# Tuning a nanobody against a Novosphingobium ABM domain protein

How can a binder satisfy a surface where greasy and charged side chains lie close together? Nonpolar groups gain from being buried, while charges pay for losing water unless they find a partner. This ABM domain-containing protein from an unclassified Novosphingobium poses that problem to a 122-residue nanobody. Every structure here is computed, and every gain, loss or tie is an estimate rather than a measurement.

Target sequence: MDLLIKHYVLRAKEGAAEALLAELGRLSELLSALDGVVGVDIWQDEADANRCIFIERWQSAAHYAEGSQRIDKAAFKALIAHLGAPPEVSTLNARGVGEG

Starting nanobody: QVQLQESGGGLVQAGGSLRLSCAASGRTFSILLMGWFRQAPGKEREFVAAVDVGDGTTYNADSVKGRFTISRDNAKNTVSLQMNSLKPEDTAVYYCAAFVDNPDSTIPTAYWGQGTQVTVSS

Backbone model:
Amino acid sequence: MDLLIKHYVLRAKEGAAEALLAELGRLSELLSALDGVVGVDIWQDEADANRCIFIERWQSAAHYAEGSQRIDKAAFKALIAHLGAPPEVSTLNARGVGEG
Amino acid sequence: QVQLQESGGGLVQAGGSLRLSCAASGRTFSILLMGWFRQAPGKEREFVAAVDVGDGTTYNADSVKGRFTISRDNAKNTVSLQMNSLKPEDTAVYYCAAFVDNPDSTIPTAYWGQGTQVTVSS
């Protein structure tokens, strides 16, 4: 099964990195309760504390399509208030190279 | 796929007022929030105000509370920012933003305008 990866680059406004990380933590908890979520990762850039990476790992595109509809989009309001730039989103599929 | 067009920026003396307007056009995703961010020279872009398209709830940064009022115009995809009691610290490029419910993204996708300059002279 190829995982579906949702990859987000988020940039906090000046002074808001810890608040943004806290909101991402809350979003991670909401997502982790959904069927089909394999994991959620939150990374902060070592060189630029305002640059954060949010990664959702889903079992499949079908799980994502159904599961993402269950999240109340109002949960993102507080996160938006901490942003200094538009979120950058990528949808990625795992590609195996070592086995062939 | 959403285009945003700001208007209303300019030069104003401290204590004055300006009204910014922003119209959204293009492909229609469900817009969740519309609002304004600003970027002063040498600083990061910061949140100013937003309105929830669904229930009309407004949000303001503390630095502008009581002075700036965001509202939706009659067209659902248009917002205005009334800026009163302007201070030199309000000088910035003001960007309109729309956060949309894109089925390909858990976090709402943001579209941004090109910005309008607001300059407040002392």
């Amino acid at each position: 099964m190829d995982l579906l990866i949702k990859h987000y680059v988020l940039r906090a406004k000046e002074g808001a990195a810890e608040a943004l990380l806290a909101e991402l933590g809350r979003l991670s908890e909401l997502l982790s309760a959904l069927d089909g979520v394999v994991g959620v990762d939150i990374w902060q850039d070592e060189a630029d504390a305002n640059r954060c990476i949010f990664i959702e790992r889903w079992q499949s595109a079908a799980h994502y399509a159904e599961g993402s509809q269950r999240i109340d989009k109002a949960a993102f309001k507080a996160l938006i208030a901490h942003l200094g730039a538009p979120p950058e989103v990528s949808t990625l599929n795992a590609r195996g190279v070592g086995e062939g | 796929q959403v285009q945003l067009q700001e208007s209303g920026g300019g030069l104003v003396q401290a204590g004055g007022s300006l009204r910014l307007s922003c119209a959204a056009s293009g492909r229609t995703f469900s817009i969740l929030l519309m609002g304004w961010f600003r970027q002063a020279p040498g600083k990061e872009r910061e949140f100013v105000a937003a309105v929830d398209v669904g229930d009309g709830t407004t949000y303001n940064a503390d630095s502008v509370k009581g002075r700036f009022t965001i509202s939706r115009d009659n067209a659902k995809n248009t917002v205005s920012l009334q800026m009163n009691s302007l201070k030199p610290e309000d000088t910035a490029v003001y960007y309109c933003a729309a956060f949309v419910d894109n089925p390909d993204s858990t976090i709402p996708t943001a579209y941004w305008g090109q910005g309008t300059q607001v300059t407040v002279s002392s």

Numbering runs sequentially along each chain, not by an antibody scheme. Each step mutates the current lead, the best nanobody so far, beginning with the starting design.

1. With Asp55→Lys in CDR2 and Asp104→Asn and Ile107→Val in CDR3, the nanobody is predicted to bind worse. No reliable pose emerges. In the current lead, Asp55 forms a salt bridge with the target's Lys77, Asp104 has a backbone hydrogen bond to Lys6, and Ile107 rests against Tyr8, Leu10, Leu27 and Pro87. Charge reversal or lost packing could each hurt, but their effects cannot be separated.

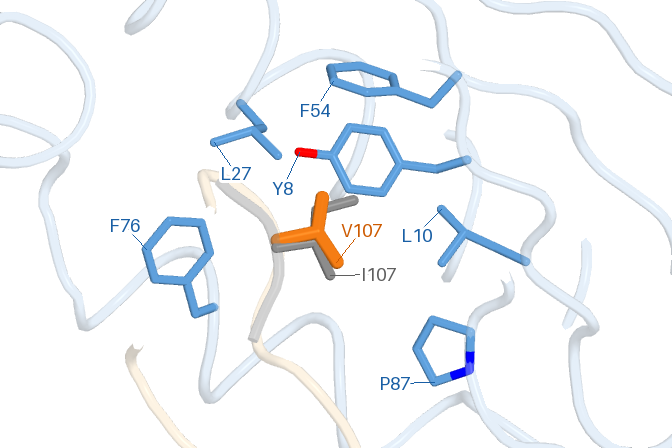
Ile107→Val near target Tyr8, Leu10 and Phe76, with the old side chain gray, the new one orange and target residues blue. Dashes in these pictures mark polar contacts in a single prediction; the text goes by what most predictions agree on, which may be fewer bonds.

2. In the Thr57→Ser variant, predicted recognition of the target is about equal to the current lead's. Neither side chain makes a lasting contact from this CDR2 position, so the missing methyl group seems to matter little. The starting design stays.

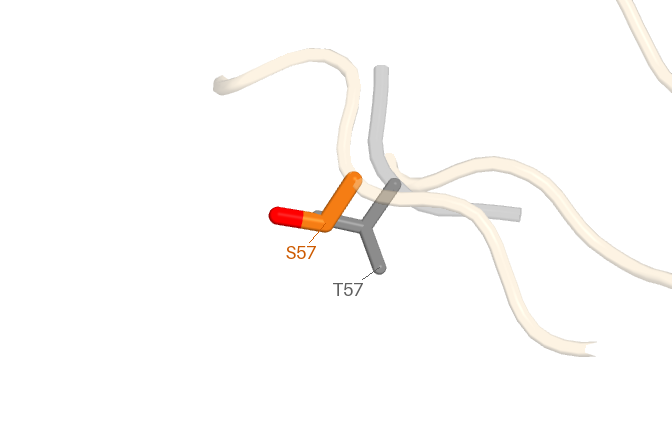
Thr57→Ser, with no target residue near enough to draw.

3. In this model, Asp52→Trp, Thr106→Ile and Pro108→Arg together appear to leave the binder far worse at binding. The variant has no dependable pose. It gives up Asp52's salt bridge to the target's Lys77, the Thr106 hydroxyl that hydrogen-bonds to Tyr8, Glu56 and Tyr64, and the Pro108 ring that lies against Phe76. No single mutation can be blamed.

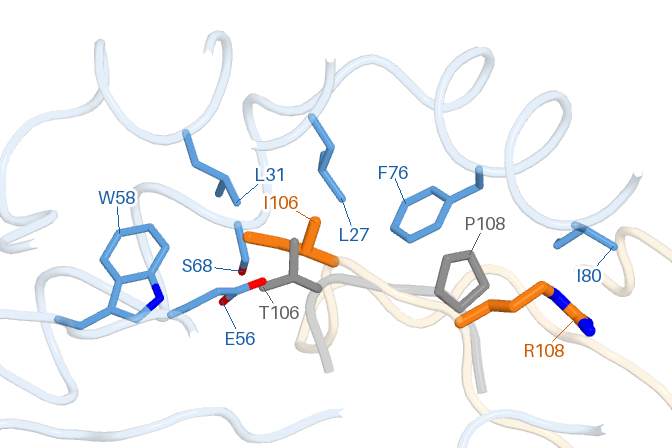
Thr106→Ile and Pro108→Arg among target residues including Leu31, Glu56 and Phe76.

4. Combine Ser30→Asn, Asp52→Trp and Thr57→Ser, and predicted binding improves. In CDR2, Trp52 trades the salt bridge for packing along the target's Lys73, Ala74 and Lys77, plausibly because lysine's hydrocarbon stem suits an aromatic ring. Ser57 now hydrogen-bonds to Lys77, while position 30 in CDR1 remains without steady contact. All three mutations carry forward into the new lead.

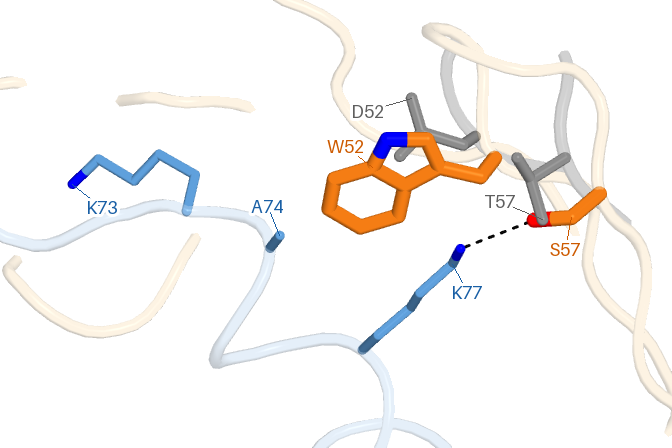
Asp52→Trp and Thr57→Ser beside target Lys73, Ala74 and Lys77.

5. In the variant with Trp52→Glu, Ser57→Asn and Thr106→Gly, modelled recognition is far poorer than in the current lead. No convincing complex forms. Trp52's packing and Ser57's hydrogen bond are both at stake, and glycine has no side chain to replace Thr106 against the target's Glu56. Glycine may also loosen CDR3, though the causes are entangled.

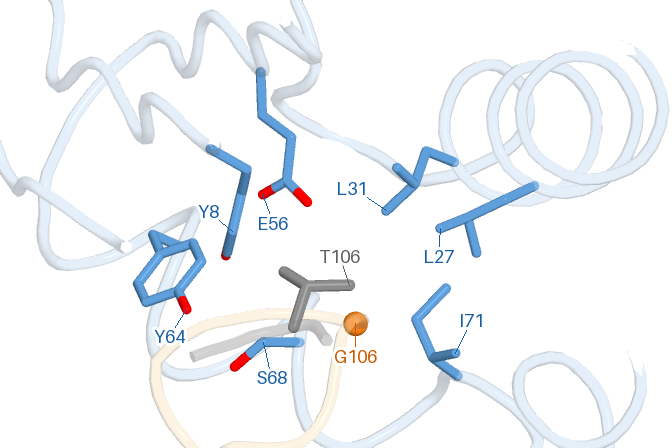
Thr106→Gly with target Tyr8, Glu56, Tyr64 and their neighbours.

6. Trp52→Asp alone appears, in the model, to leave the binder worse at binding. Asp52 regains its salt bridge to the target's Lys77, and the binder's Leu33 also reaches that lysine. However, the packing on Lys73 and Ala74 goes, as do the bonds from Asp55 and Ser57 to Lys77 and the contact of framework Phe37 with the target's Leu83. In this background tryptophan seems the better bargain, and it stays.

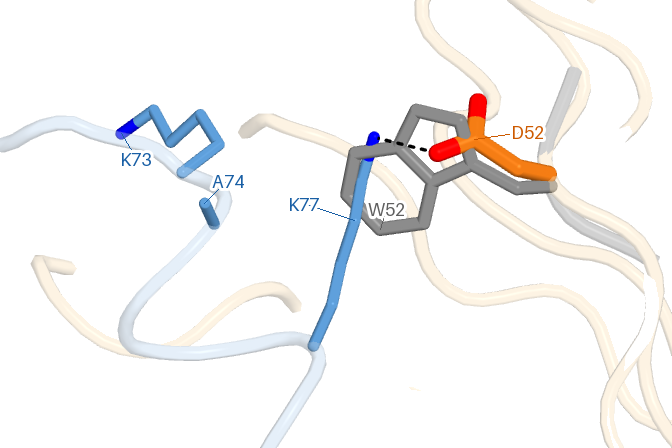
Trp52→Asp beside target Lys73, Ala74 and Lys77.

7. The Ile107→Thr variant is predicted to bind far worse. Its pose is too uncertain to interpret. Ile107 sits in a largely nonpolar pocket formed by the target's Tyr8, Leu10, Leu27, Phe76 and Pro87. Threonine would probably underfill that space and bury a hydroxyl among hydrocarbons.

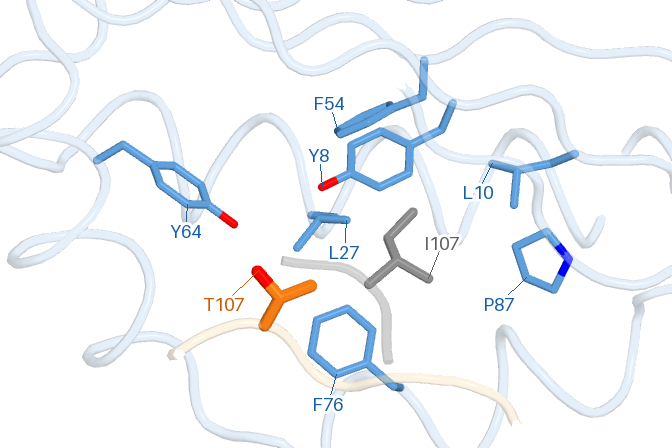
Ile107→Thr laid onto the earlier design's pose, among target residues including Tyr8, Leu10 and Phe76.

8. In the Pro103→Thr variant, computed recognition is poorer than in the current lead. Pro103, in CDR3, only grazes the target's Tyr64 and Ser68, whereas threonine packs against Gln69. The binder's Leu33 and Phe99 also gain contact with Phe76, and Thr106 with Leu31. These added contacts do not explain the decline, and proline stays.

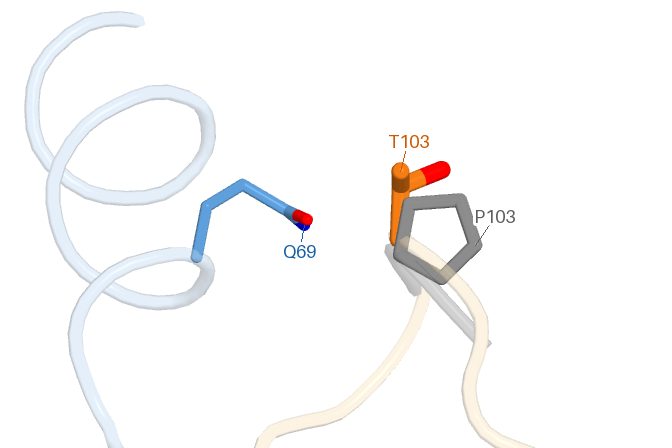
Pro103→Thr next to target Gln69.

9. In this model, Pro108→Val appears to leave the binder far worse at binding. No trustworthy pose is found. Proline lies against the target's Phe76, and valine is also nonpolar, so greasiness alone seems insufficient. The ring may hold the CDR3 backbone in a shape that presents neighbouring Ile107 to its pocket.

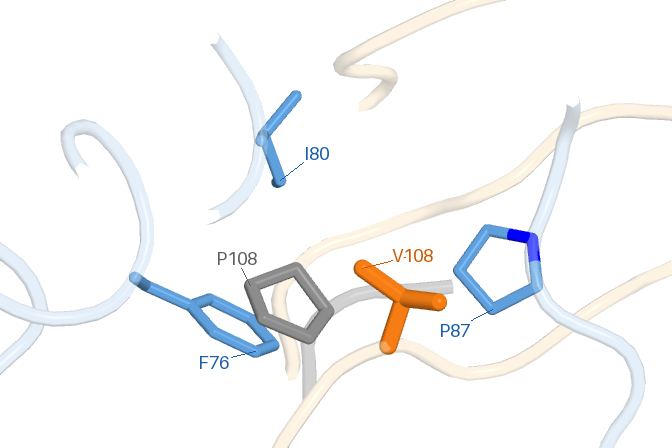
Pro108→Val near target Phe76, Ile80 and Pro87.

10. Make the Ala110→Leu mutation, and the nanobody is predicted to bind far better. In the current lead this CDR3 alanine has no consistent contact, whereas leucine reaches the target's Ile80 and Pro86, probably covering exposed nonpolar surface. The binder's Phe99 gains Leu79 and Trp112 gains Ala85. Despite Phe37 losing Leu83, and framework Glu44 lying near the target's like-charged Glu14, this becomes the current lead.

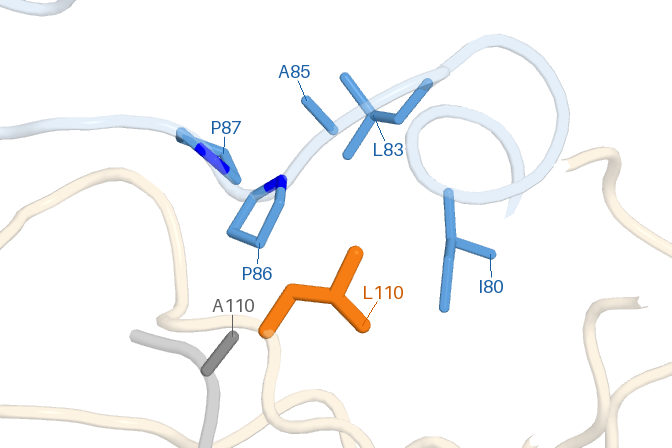
Ala110→Leu beside target Ile80, Leu83, Ala85, Pro86 and Pro87.

11. In the Thr109→Ser variant, predicted recognition roughly matches the current lead's. Although it lies between two CDR3 residues that touch the target, position 109 makes no persistent contact with either side chain. Threonine is retained.

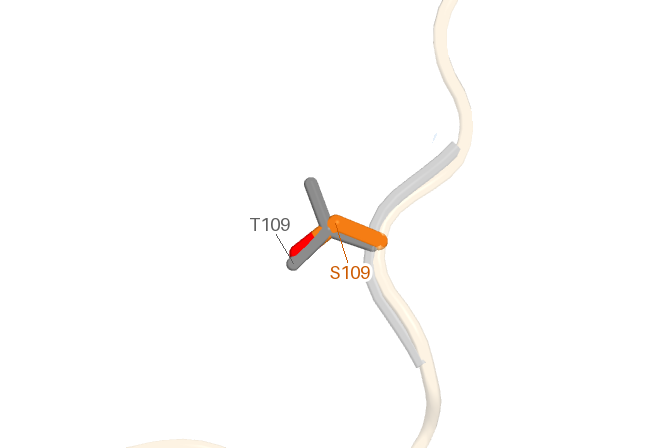
Thr109→Ser, with no target residue within drawing range.

12. Together, Ser57→Leu, Tyr59→Thr and Leu110→Arg appear to leave the modelled binder far worse at binding. The complex cannot be placed with confidence. Leucine cannot make Ser57's hydrogen bond to the target's Lys77, threonine lacks the ring that Tyr59 rests on Ala81, and arginine brings charge to Ile80 and Pro86. Any of these could contribute.

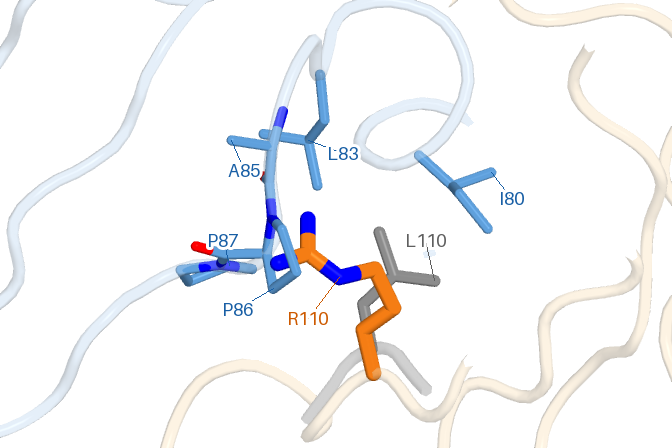
Leu110→Arg laid onto the earlier design's pose, near target Ile80, Leu83 and Pro86.

13. Try Trp52→Asp again, now with Leu110 present, and predicted binding improves. As in step 6, Asp52 forms a salt bridge with the target's Lys77, while Asp55 and Ser57 lose their bonds to it. This time Leu32, which leaves Lys73, and Phe99 join Leu33 against Lys77. Enclosing the lysine's stem while pairing its charge may explain the opposite result, a reminder that a mutation's value depends on its background. Asp52 carries forward.

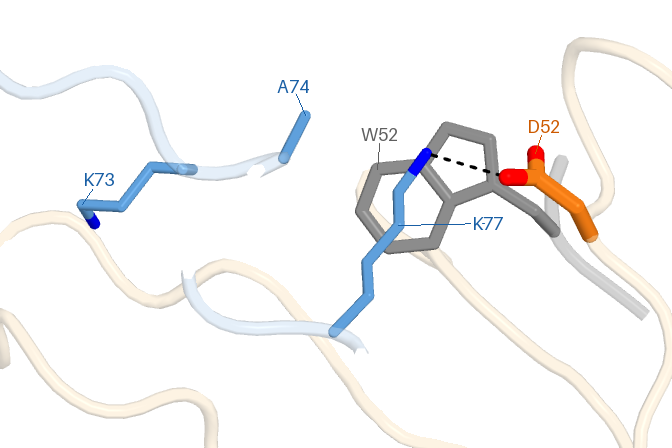
Trp52→Asp with target Lys73, Ala74 and Lys77.

14. In the Pro103→Val variant, computed recognition is about the same as in the current lead. Both side chains merely brush the target's Tyr64. Proline is kept but does not seem essential, although the changed background prevents a clean comparison with threonine in step 8.

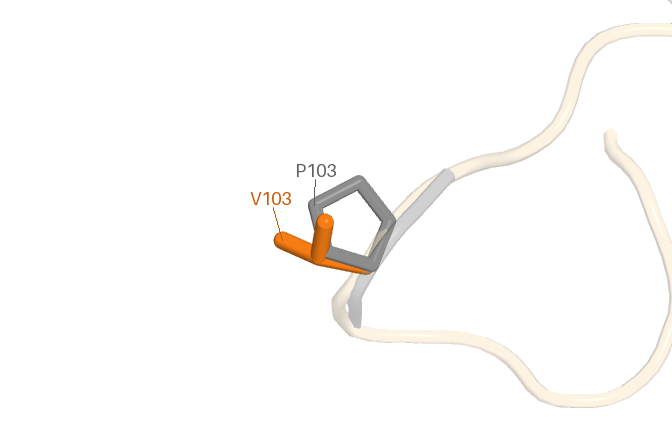
Pro103→Val, with no target residue close enough to show.

15. In this model, Leu33→Lys appears to leave the binder far worse at binding. No credible pose remains. This CDR1 leucine lies against the target's Lys77 and Ile80, so lysine would put a positive charge beside both a like charge and a hydrophobic side chain, a likely double penalty.

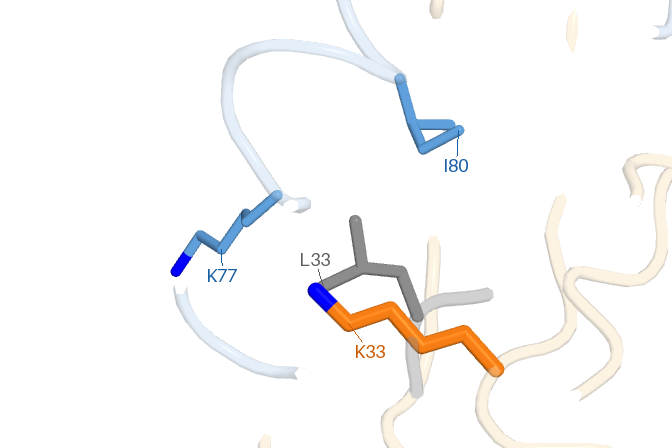
Leu33→Lys facing target Lys77 and Ile80.

16. The Ile107→Trp variant is expected to bind worse. Tryptophan keeps contact with the target's Tyr8, Leu10, Phe54, Phe76 and Leu79, exchanges Pro87 for Leu24, and hydrogen-bonds to Glu56. Other contacts appear, including a backbone hydrogen bond from Pro103 to the target's Gln69. But those from Asp104 to Lys6 and from Thr106 to Tyr8 vanish, and Phe99 leaves Leu83. The bulky ring probably pushes CDR3 out of register with the target's strand.

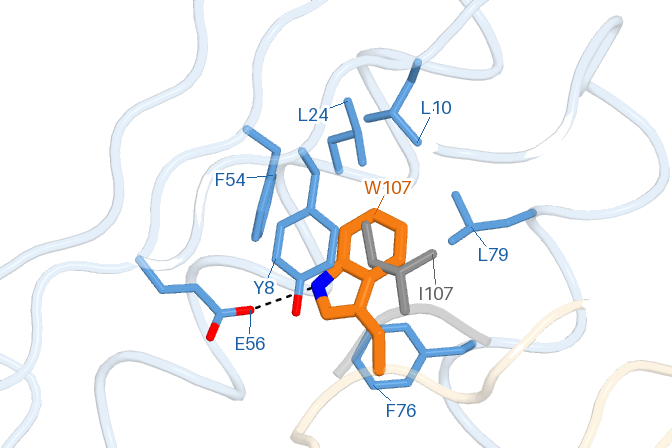
Ile107→Trp among target residues including Tyr8, Leu24, Phe54 and Glu56.

17. In the variant with Leu32→Gln, Pro103→Ile and Thr106→Tyr, predicted recognition is far poorer than in the current lead. The pose is unresolved. Leu32 had lain against the target's Lys77, and Pro103 was peripheral. Thr106 had hydrogen-bonded to Tyr8 and Glu56 while nestling against Leu31, Ile71 and Phe76. Tyrosine may be too large for that niche, but it is not tested alone.

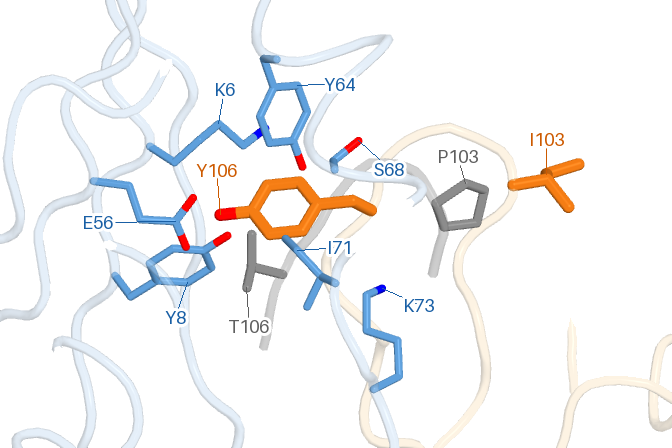
Thr106→Tyr and Pro103→Ile laid onto the earlier design's pose, near target Tyr8, Glu56 and Tyr64.

18. In the model, Ile107→Tyr appears to leave the binder worse at binding. The nanobody adopts a different pose, in which tyrosine meets the target's Tyr64, Ser68 and Phe76 and abandons the rest of isoleucine's pocket. A rigid, hydroxyl-tipped ring seems a poor match for that space, and isoleucine stays.

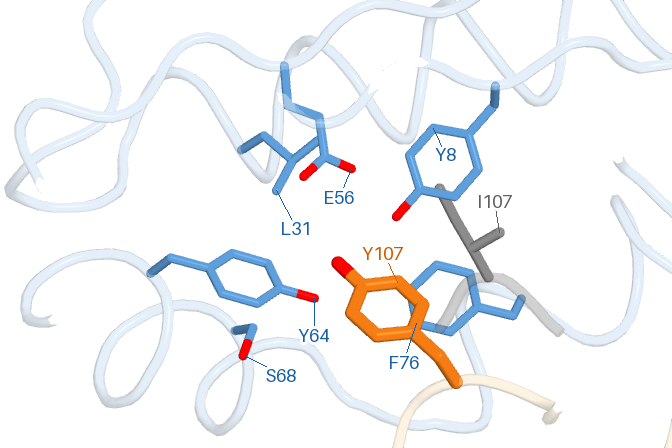
Ile107→Tyr with the old binder laid onto the new pose, near target Tyr64, Ser68 and Phe76.

The best design overall comes from step 13. It differs from the start by Ser30→Asn, Thr57→Ser and Ala110→Leu, with position 52 back at aspartate. It is predicted to bind far better than the start, with a confidently modelled interface. Of the three mutations, only Ala110→Leu shows a gain on its own.

Final nanobody: QVQLQESGGGLVQAGGSLRLSCAASGRTFNILLMGWFRQAPGKEREFVAAVDVGDGSTYNADSVKGRFTISRDNAKNTVSLQMNSLKPEDTAVYYCAAFVDNPDSTIPTLYWGQGTQVTVSS

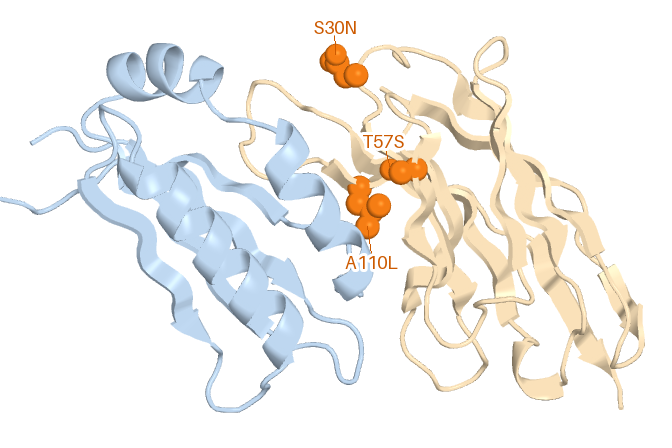
The final complex, with the target pale blue, the binder pale orange and side chains that differ from the start as orange spheres.

For this target, the predictions favor a CDR3 that fits nonpolar side chains closely while keeping its backbone hydrogen bonds to the target's Lys6 and Tyr8. Binder position 107 does best with isoleucine in the pocket around Tyr8, Leu10 and Phe76. Position 108 prefers proline against Phe76, and position 110 gains from leucine beside Pro86. The small, polar Thr106 pairs with Tyr8 and Glu56 and looks worth keeping, though it was only changed alongside other residues.

Along the target's helix, the models favor nonpolar Leu33 and Phe99 against Lys77 and Ile80, with the binder's Asp52 and Asp101 pairing with Lys77 and Lys73. The choice between aspartate and tryptophan at 52 depends on the rest of the binder. They argue against lysine at 33, threonine or large aromatics at 107, and valine at 108, and they do not reward added contacts that come at the cost of CDR3's existing fit.